Antibody interface edits against a NifU C-terminal domain protein

The site on this NIF system FeS cluster assembly NifU C-terminal domain-containing protein posed a mixed chemical problem. Its largely helical surface placed leucine, isoleucine and methionine beside charged and hydroxyl-bearing residues, so a binder had to cover nonpolar patches without leaving buried polar groups unpaired. All structures and effects on binding described here were predicted by computation, not measured.

Target sequence: MQKEQIETVLGKIRPALVRDGGNVELVGVKDGTVSVKLTGACAGCPMSTLTLKMGIEQILKKEIPEVKEVVAV

Starting antibody Fv: VH: QVQLQESGPGLVKPSETLSLTCTVSGFFILLSAYHWVRQAPGKGLEWLGVIENPDEPSYNTPFTSRLTISVDTSKNQFSLKLSSVTAADTAVYYCARQGFRGYLHWGQGTLVTVSS VL: EIVLTQSPDFQSVTPKEKVTITCRASQSVSSYFHWYQQKPDQSPKLLIKHATTLHSGIPSRFSGSGSGTDFTLTINSLEAEDAATYYCQQLTPTYVTFGQGTKLEIK

Computed backbone of the complex, before any changes:
Amino acid sequence: MQKEQIETVLGKIRPALVRDGGNVELVGVKDGTVSVKLTGACAGCPMSTLTLKMGIEQILKKEIPEVKEVVAV
Amino acid sequence: QVQLQESGPGLVKPSETLSLTCTVSGFFILLSAYHWVRQAPGKGLEWLGVIENPDEPSYNTPFTSRLTISVDTSKNQFSLKLSSVTAADTAVYYCARQGFRGYLHWGQGTLVTVSS
Amino acid sequence: EIVLTQSPDFQSVTPKEKVTITCRASQSVSSYFHWYQQKPDQSPKLLIKHATTLHSGIPSRFSGSGSGTDFTLTINSLEAEDAATYYCQQLTPTYVTFGQGTKLEIK
């Protein structure tokens, strides 16, 4: 249930990431913690790693209140 | 397609505050760094500052006392306020998104004239 | 702070000639060094990314070289549409600087 909701929200942002050379994969969901893997240009970009993690977390929390945190693996 | 569109008053009186908004379409504002750059008529590009979630903005040194950059996540917008303007602040103002490959994607720019 | 100094400030050029624009950094810059082209009343347009890589859709007559502190933009056979102002740019995690610009006009 929660995993499908998360993938739906990630699916909304993924086309824009792909256009800029990056991507995001859902790795897992446990106890309100969402694990993602940043790939492509997202993995090695000059932005702070914290920026992408915190941005995804804020977007997910807004759409899915049960999300407590996002971690990048 | 990601688009950036600057908006705000084209005319500002001296000593008042210049206020501009950049609306981001096709990308989530929380997932990038965002810049303001200006260009006075016939002059070069002048970087003003950057905002990158969750950090505080960084400003170009001459502007640190007059410039505020902020984000409105609910509207997917970021903004510039430049206080105490003079004729020297007349310029085309650009917003720009820092792409994942480390170069800028520019808005179309908006001319702001500071005049009585 | 990293200062970028371009040379020349201005050049009047004949079509089909080779044009070289240089950009010197006051200290070593990272791979996040780029060249932009700007035509009147337009936003800057990316030409060369990461010093040497041609951006998608840019004609092959443009090329970039250099690293560290010394960078060069070359237009191998100038065309009339290349009349524009050219800027180098560097990016650090906390700030951006631009060169002062090089204006190319057609003779």
């Amino acid at each position: 249930m929660q995993k499908e909701q998360i993938e739906t929200v990630l699916g909304k942002i993924r086309p824009a990431l792909v256009r800029d050379g990056g991507n995001v994969e859902l790795v897992g969901v446990k106890d309100g913690t969402v694990s993602v893997k940043l790939t492509g240009a997202c993995a090695g970009c000059p932005m702070s790693t914290l920026t992408l993690k915190m941005g995804i977390e804020q977007i997910l929390k807004k759409e899915i209140p049960e999300v407590k945190e996002v971690v990048a693996v | 397609q990601v688009q950036l569109q600057e908006s705000g008053p084209g005319l500002v009186k001296p000593s008042e505050t210049l206020s501009l908004t950049c609306t981001v379409s096709g990308f989530f504002i929380l997932l990038s760094a965002y810049h303001w750059v200006r260009q006075a008529p016939g002059k070069g590009l002048e970087w003003l500052g950057v905002i990158e979630n969750p950090d505080e903005p960084s400003y170009n040194t001459p502007f640190t006392s007059r410039l505020t950059i902020s984000v409105d996540t609910s509207k997917n917008q970021f903004s510039l306020k430049l206080s105490s303007v003079t004729a020297a602040d007349t310029a085309v103002y650009y917003c720009a998104r820092q792409g994942f490959r480390g170069y800028l994607h520019w808005g179309q720019g908006t001319l702001v004239t500071v005049s009585s | 702070e990293i200062v970028l100094t371009q040379s020349p400030d201005f050049q009047s050029v004949t079509p089909k000639e080779k044009v070289t624009i240089t950009c010197r950094a006051s200290q070593s810059v990272s791979s996040y060094f780029h060249w932009y082209q700007q035509k009147p009343d337009q936003s800057p347009k990316l030409l060369i990314k990461h010093a040497t890589t041609l951006h998608s859709g840019i004609p092959s007559r443009f090329s970039g070289s250099g690293s560290g502190t010394d960078f060069t933009l070359t237009i191998n056979s100038l065309e009339a549409e290349d009349a524009a102002t050219y800027y180098c740019q560097q990016l650090t995690p906390t700030y951006v600087t631009f060169g002062q610009g090089t204006k190319l006009e057609i003779k």

HC and LC mark the antibody's heavy and light chains, and numbering is sequential along each chain.

Trial 1. HC E52P/N53H/F100E was applied to the starting sequence, the first working design. In CDR-H2, HC Glu52 had hydrogen-bonded to target Ser48 and Thr51, and HC Asn53 to target Thr51 and Gln58. HC Phe100, in CDR-H3, had lain among target Leu17, Asp20, Ala41, Cys42, Met47 and Leu52. The predicted loss was large, and the edits were dropped. No reliable binding geometry emerged. A carboxylate probably suited a mostly nonpolar pocket beside an aspartate poorly, although that edit was not isolated.

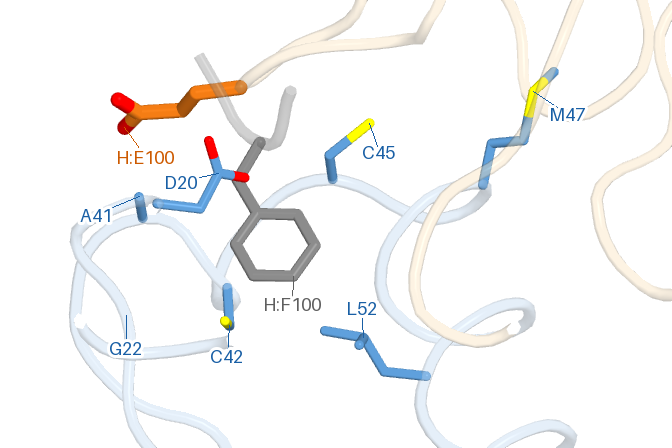
HC F100E near target Asp20, Ala41, Cys42 and Leu52, with the old side chain gray, the new one orange and target residues blue. Only one of the repeated predictions is pictured each time, with dashes for its possible hydrogen bonds; the discussion ignores those that don't recur across predictions.

Trial 2. HC L31I/S32L altered CDR-H1, where HC Leu31 had rested against target Leu52, Gly55, Ile56 and Ile59, and HC Ser32 had grazed target Met47 and Thr51. The modelled interaction became much weaker. The antibody could not be placed with confidence, so crowding by the β-branched isoleucine or the larger leucine remained a conjecture.

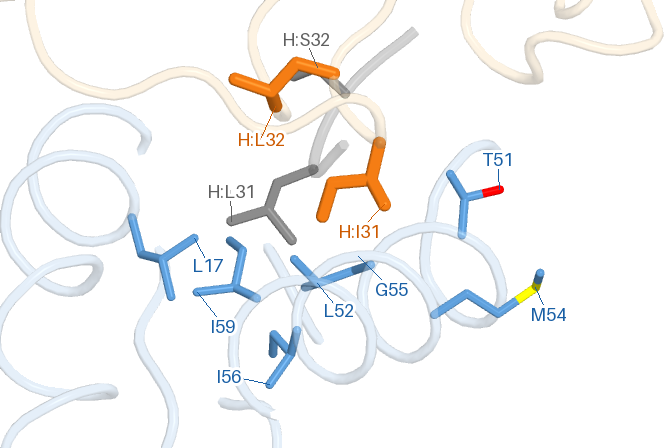
HC L31I/S32L with target Thr51, Leu52, Gly55, Ile56 and Ile59.

Trial 3. HC S32A/A33P replaced the same serine and its neighbour, HC Ala33, which had contacted target Met47. The pair was predicted to improve binding and entered the working design. HC Ala32 only brushed target Thr51, and HC Pro33 kept the methionine contact. HC Phe28 gained target Ala16, while HC Phe100 lost target Met47. These small shifts did not explain the gain; proline may have stiffened the loop in a useful shape.

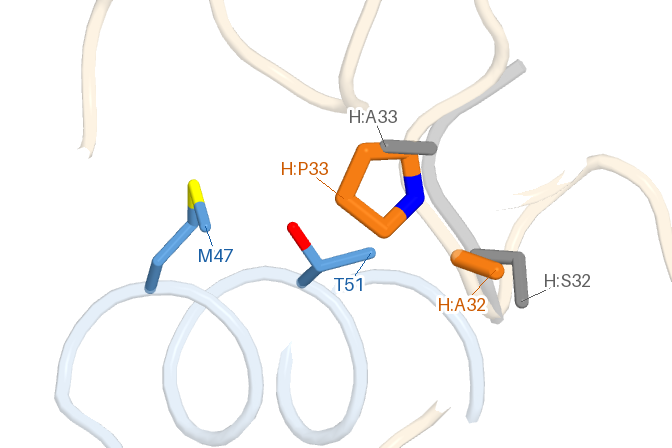
HC S32A/A33P beside target Met47 and Thr51.

Trial 4. HC F28P/F100E exchanged two aromatic residues: HC Phe28, which had touched target Ile13, Ala16 and Ile59, and HC Phe100 in its pocket. A large predicted loss followed. The model gave no dependable contacts, but removing rings from two nonpolar patches was a plausible cause.

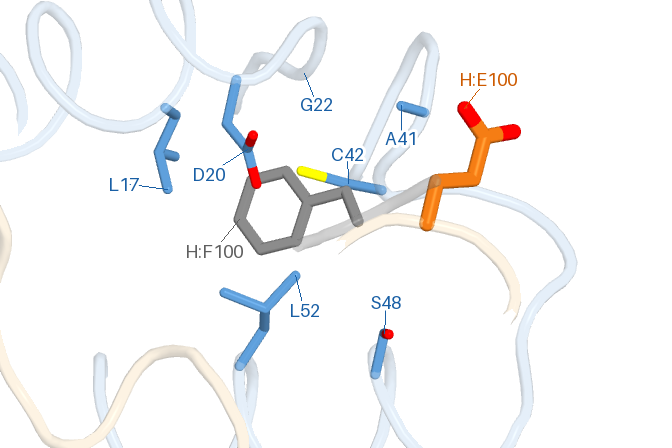
HC F100E, overlaid on the earlier design's pose, with target Leu17, Asp20, Cys42 and Leu52.

Trial 5. The edits were HC N53L/P54F/R101Y. HC Asn53 had hydrogen-bonded to target Thr51 and Gln58, HC Pro54 had met target Leu50 and Met54, and HC Arg101 had bonded to the backbone of target Asp20. The combination was predicted to impair binding severely. The complex was too uncertain to interpret, though lost polar side chains and added bulk in CDR-H2 could both have contributed.

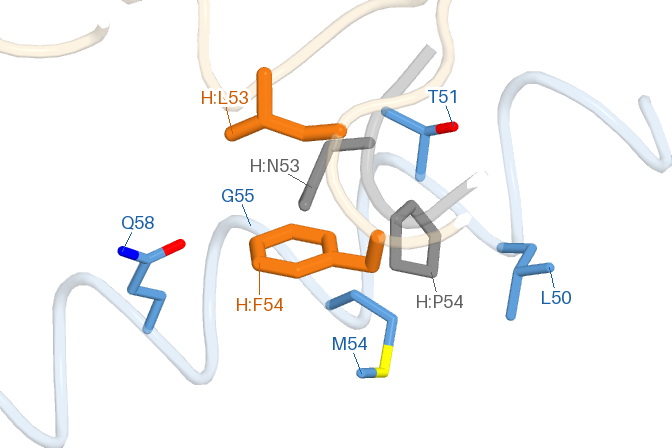
HC N53L/P54F with target Leu50, Thr51, Met54 and Gln58.

Trial 6. HC N53H/F100E again replaced the asparagine bonded to target Thr51 and Gln58 and the phenylalanine beside target Asp20, this time retaining HC Glu52. Predicted binding fell steeply, and no trustworthy arrangement was found. HC F100E was now common to three large losses, which suggested that the pocket disfavored negative charge.

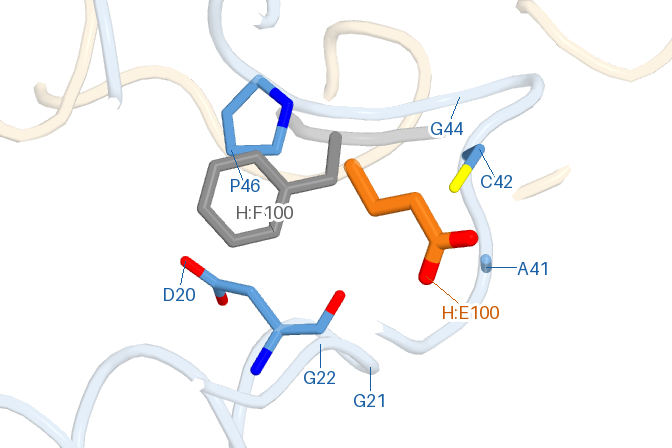
HC F100E near target Asp20, Gly22, Ala41 and Cys42.

Trial 7. HC L30N/P54S introduced polar side chains where HC Leu30 had touched target Gln58 and HC Pro54 had touched target Leu50 and Met54. The modelled interaction weakened. HC Asn30 hydrogen-bonded to target Gln58 and reached Gly55 and Ile59, but HC Ser54 scarcely met target Met54. HC Phe28 also lost target Ala16, and HC Glu52 lost target Met47. The new bond apparently did not repay the lost packing.

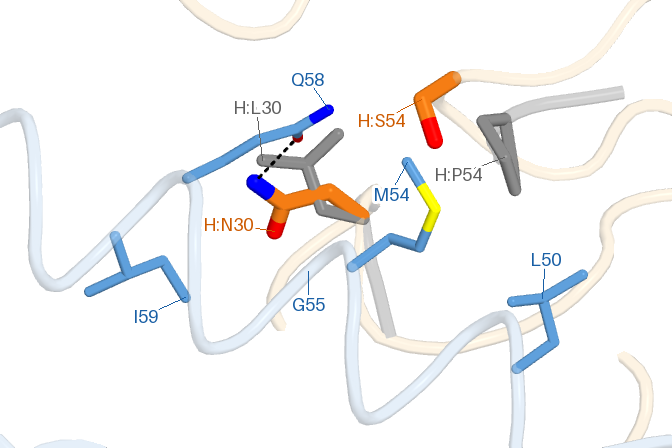
HC L30N/P54S with target Leu50, Met54, Gln58 and Ile59.

Trial 8. HC L30V/F100V shortened the leucine next to target Gln58 and the phenylalanine spanning target Leu17, Asp20, Ala41, Cys42 and Leu52. The result was a predicted loss. HC Val30 added contacts with target Gly55 and Ile59, whereas HC Val100 kept only target Asp20, without the former backbone hydrogen bond. HC Gly26 lost its bond to target Arg19. Valine, though nonpolar, was probably too short to fill the pocket.

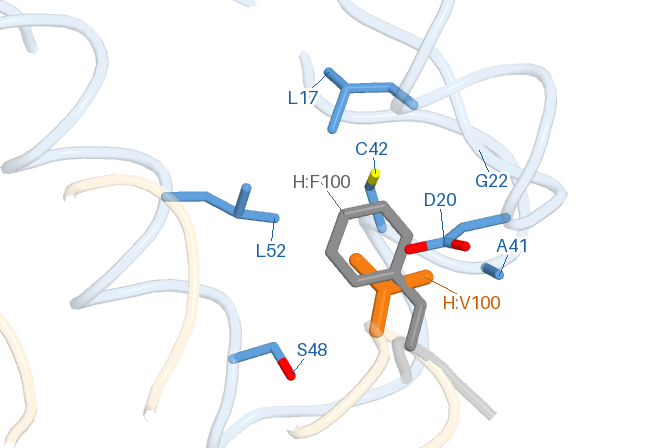
HC F100V with target Leu17, Asp20, Ala41, Cys42 and Leu52.

Trial 9. HC F28Q/R101T replaced the ring lying against target Ile13, Ala16 and Ile59 and the arginine bonded to the backbone of target Asp20. Binding was predicted to be far weaker. No placement was convincing; glutamine may have matched the nonpolar patch poorly, and threonine may have lacked arginine's reach.

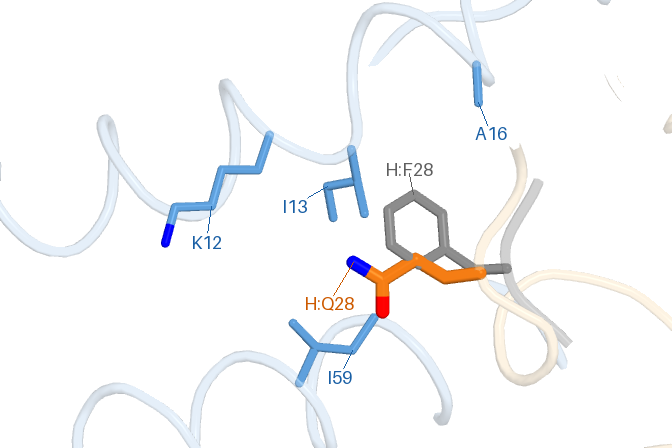
HC F28Q beside target Lys12, Ile13, Ala16 and Ile59.

Trial 10. HC A32E/R97Y/F100V changed the alanine bordering target Thr51, the arginine forming a salt bridge with target Asp20, and the pocket phenylalanine. This produced a large predicted loss, with the geometry unresolved. Losing the salt bridge or adding a carboxylate at HC position 32 may have compounded an underfilled pocket.

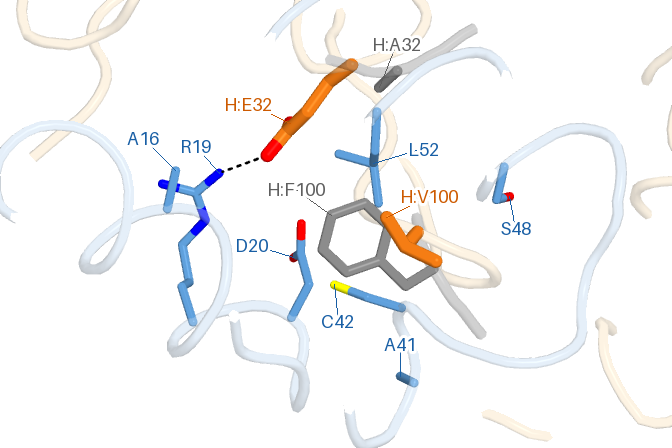
HC A32E/F100V with target Arg19, Asp20, Ala41 and Leu52.

Trial 11. HC E52A/R101Y removed a glutamate that had touched target Met47 and hydrogen-bonded to Thr51, along with the arginine bonded to the backbone of target Asp20. Together they were predicted to impair binding. HC Ala52 made only marginal contact with target Thr51, and HC Tyr101 lay against target Ala41. HC Gln98 gained a hydrogen bond to target Ser48, but HC Gly26 and Phe100 lost theirs to target Arg19 and Asp20, respectively. The thinner polar network was a likely cause.

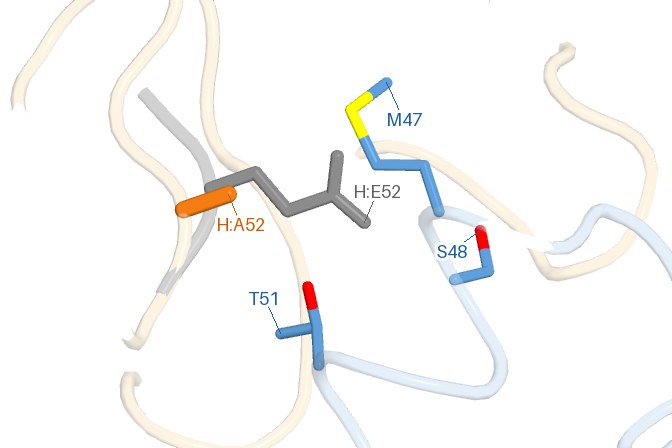
HC E52A with target Met47, Ser48 and Thr51.

Trial 12. HC N53H was combined with LC T94S. The asparagine had bonded to target Thr51 and Gln58, while the CDR-L3 threonine had no persistent target contact. The modelled interaction grew stronger, and both edits were kept. HC His53 gave up those bonds and settled against target Met54. The HC Glu52 backbone now bonded to target Thr51, which HC Pro33 also reached, and target Met47 exchanged HC Glu52 for LC Tyr32. Ring packing on methionine may have helped, although a light-chain contribution was not excluded. Tolerance of histidine here further implicated HC F100E in trial 6.

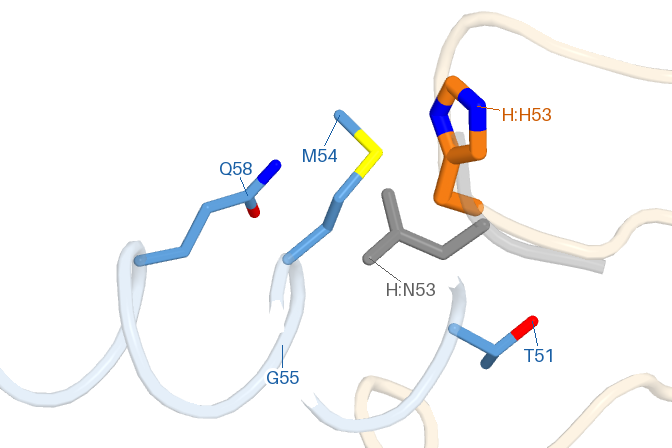
HC N53H among target Thr51, Met54, Gly55 and Gln58.

Trial 13. HC A32L/G99F enlarged two residues with only glancing contacts, HC Ala32 at target Thr51 and HC Gly99 at target Asp20 and Ser48. Predicted binding dropped sharply, leaving no credible complex. As in trials 2 and 10, a larger residue at HC position 32 accompanied the loss, suggesting that sparse contact did not mean spare room. The glycine's backbone freedom may also have mattered.

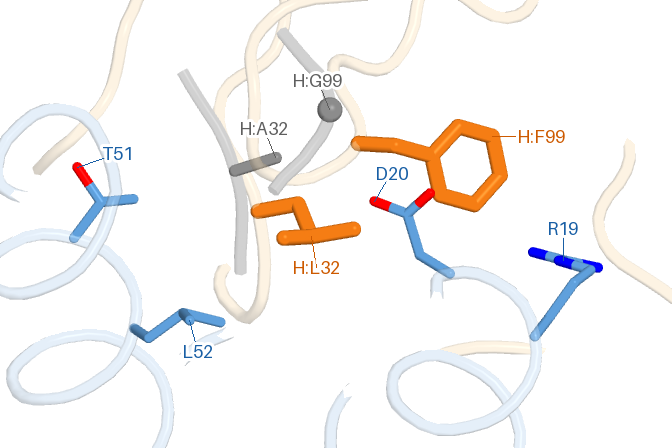
HC A32L/G99F with target Arg19, Asp20, Thr51 and Leu52.

Trial 14. HC E52P/E56L was paired with LC T92S. HC Glu52 had bonded to target Thr51 through its backbone, HC Glu56 had no lasting target contact, and LC Thr92 had skimmed target Met47. A predicted gain brought all three edits into the working design. HC Pro52 kept the backbone bond and met target Met47, HC Leu56 reached target Met54, and LC Ser92 remained peripheral. HC Pro33 and Val50 also engaged target Met47 as LC Tyr32 left it, and HC Leu31 lost target Ile56. Replacing carboxylates with nonpolar groups probably suited both methionines, though no edit was tested alone.

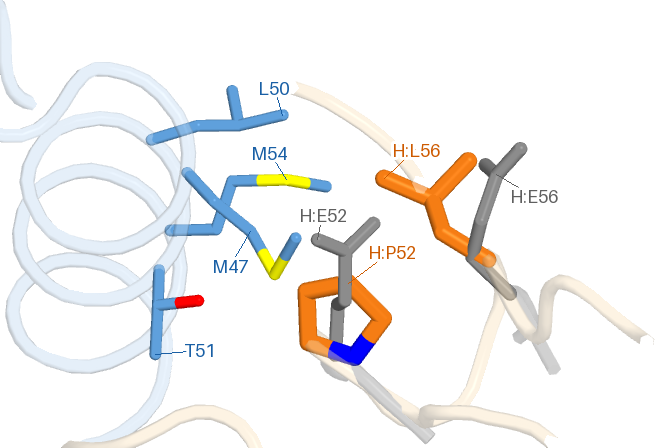
HC E52P/E56L with target Met47, Leu50, Thr51 and Met54.

Trial 15. HC R97N/F100I replaced the salt-bridge partner of target Asp20 and the ring in the adjoining pocket. The modelled interaction was much weaker, and the edits were discarded. HC Asn97 held no stable contact, HC Ile100 reached only target Asp20 and Ala41, and HC Phe28 lost target Ile13. New contacts at target Met47 and Ser48 apparently could not offset the missing charge pair and shallower packing.

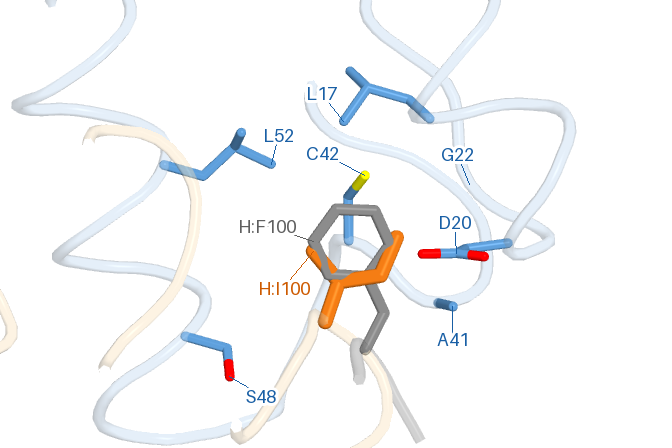
HC F100I with target Leu17, Asp20, Ala41, Cys42 and Leu52.

The best design came from trial 14 and carried HC S32A/A33P/E52P/N53H/E56L and LC T92S/T94S. Its interface was modelled with confidence, and its predicted binding was far stronger than that of the start.

Final sequence: VH: QVQLQESGPGLVKPSETLSLTCTVSGFFILLAPYHWVRQAPGKGLEWLGVIPHPDLPSYNTPFTSRLTISVDTSKNQFSLKLSSVTAADTAVYYCARQGFRGYLHWGQGTLVTVSS VL: EIVLTQSPDFQSVTPKEKVTITCRASQSVSSYFHWYQQKPDQSPKLLIKHATTLHSGIPSRFSGSGSGTDFTLTINSLEAEDAATYYCQQLSPSYVTFGQGTKLEIK

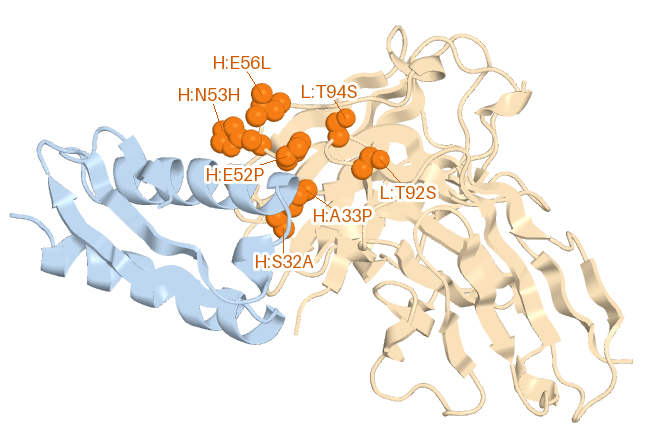
The final complex, with the target pale blue, the binder pale orange and side chains that differ from the start as orange spheres.

The predictions favored an aromatic ring at HC position 100, filling the pocket of target Leu17, Ala41, Cys42 and Leu52. Beside it, target Asp20 was best served by a salt bridge from HC Arg97 and hydrogen bonds from HC Arg101 and the HC Phe100 backbone. Nonpolar HC Phe27, Phe28 and Leu31 together covered target Ile13, Ala16, Leu52 and Ile59. Around target Met47, Thr51 and Met54, the favored combination was proline at HC positions 33 and 52, histidine at 53 and leucine at 56, with a backbone hydrogen bond to target Thr51 preserved. The light chain made little contact.

Because every trial combined edits, these preferences remained inferences. The predictions argued against acidic or smaller aliphatic residues at HC position 100, bulk at HC positions 32 and 99, and replacement of HC Phe28, Pro54, Arg97 or Arg101.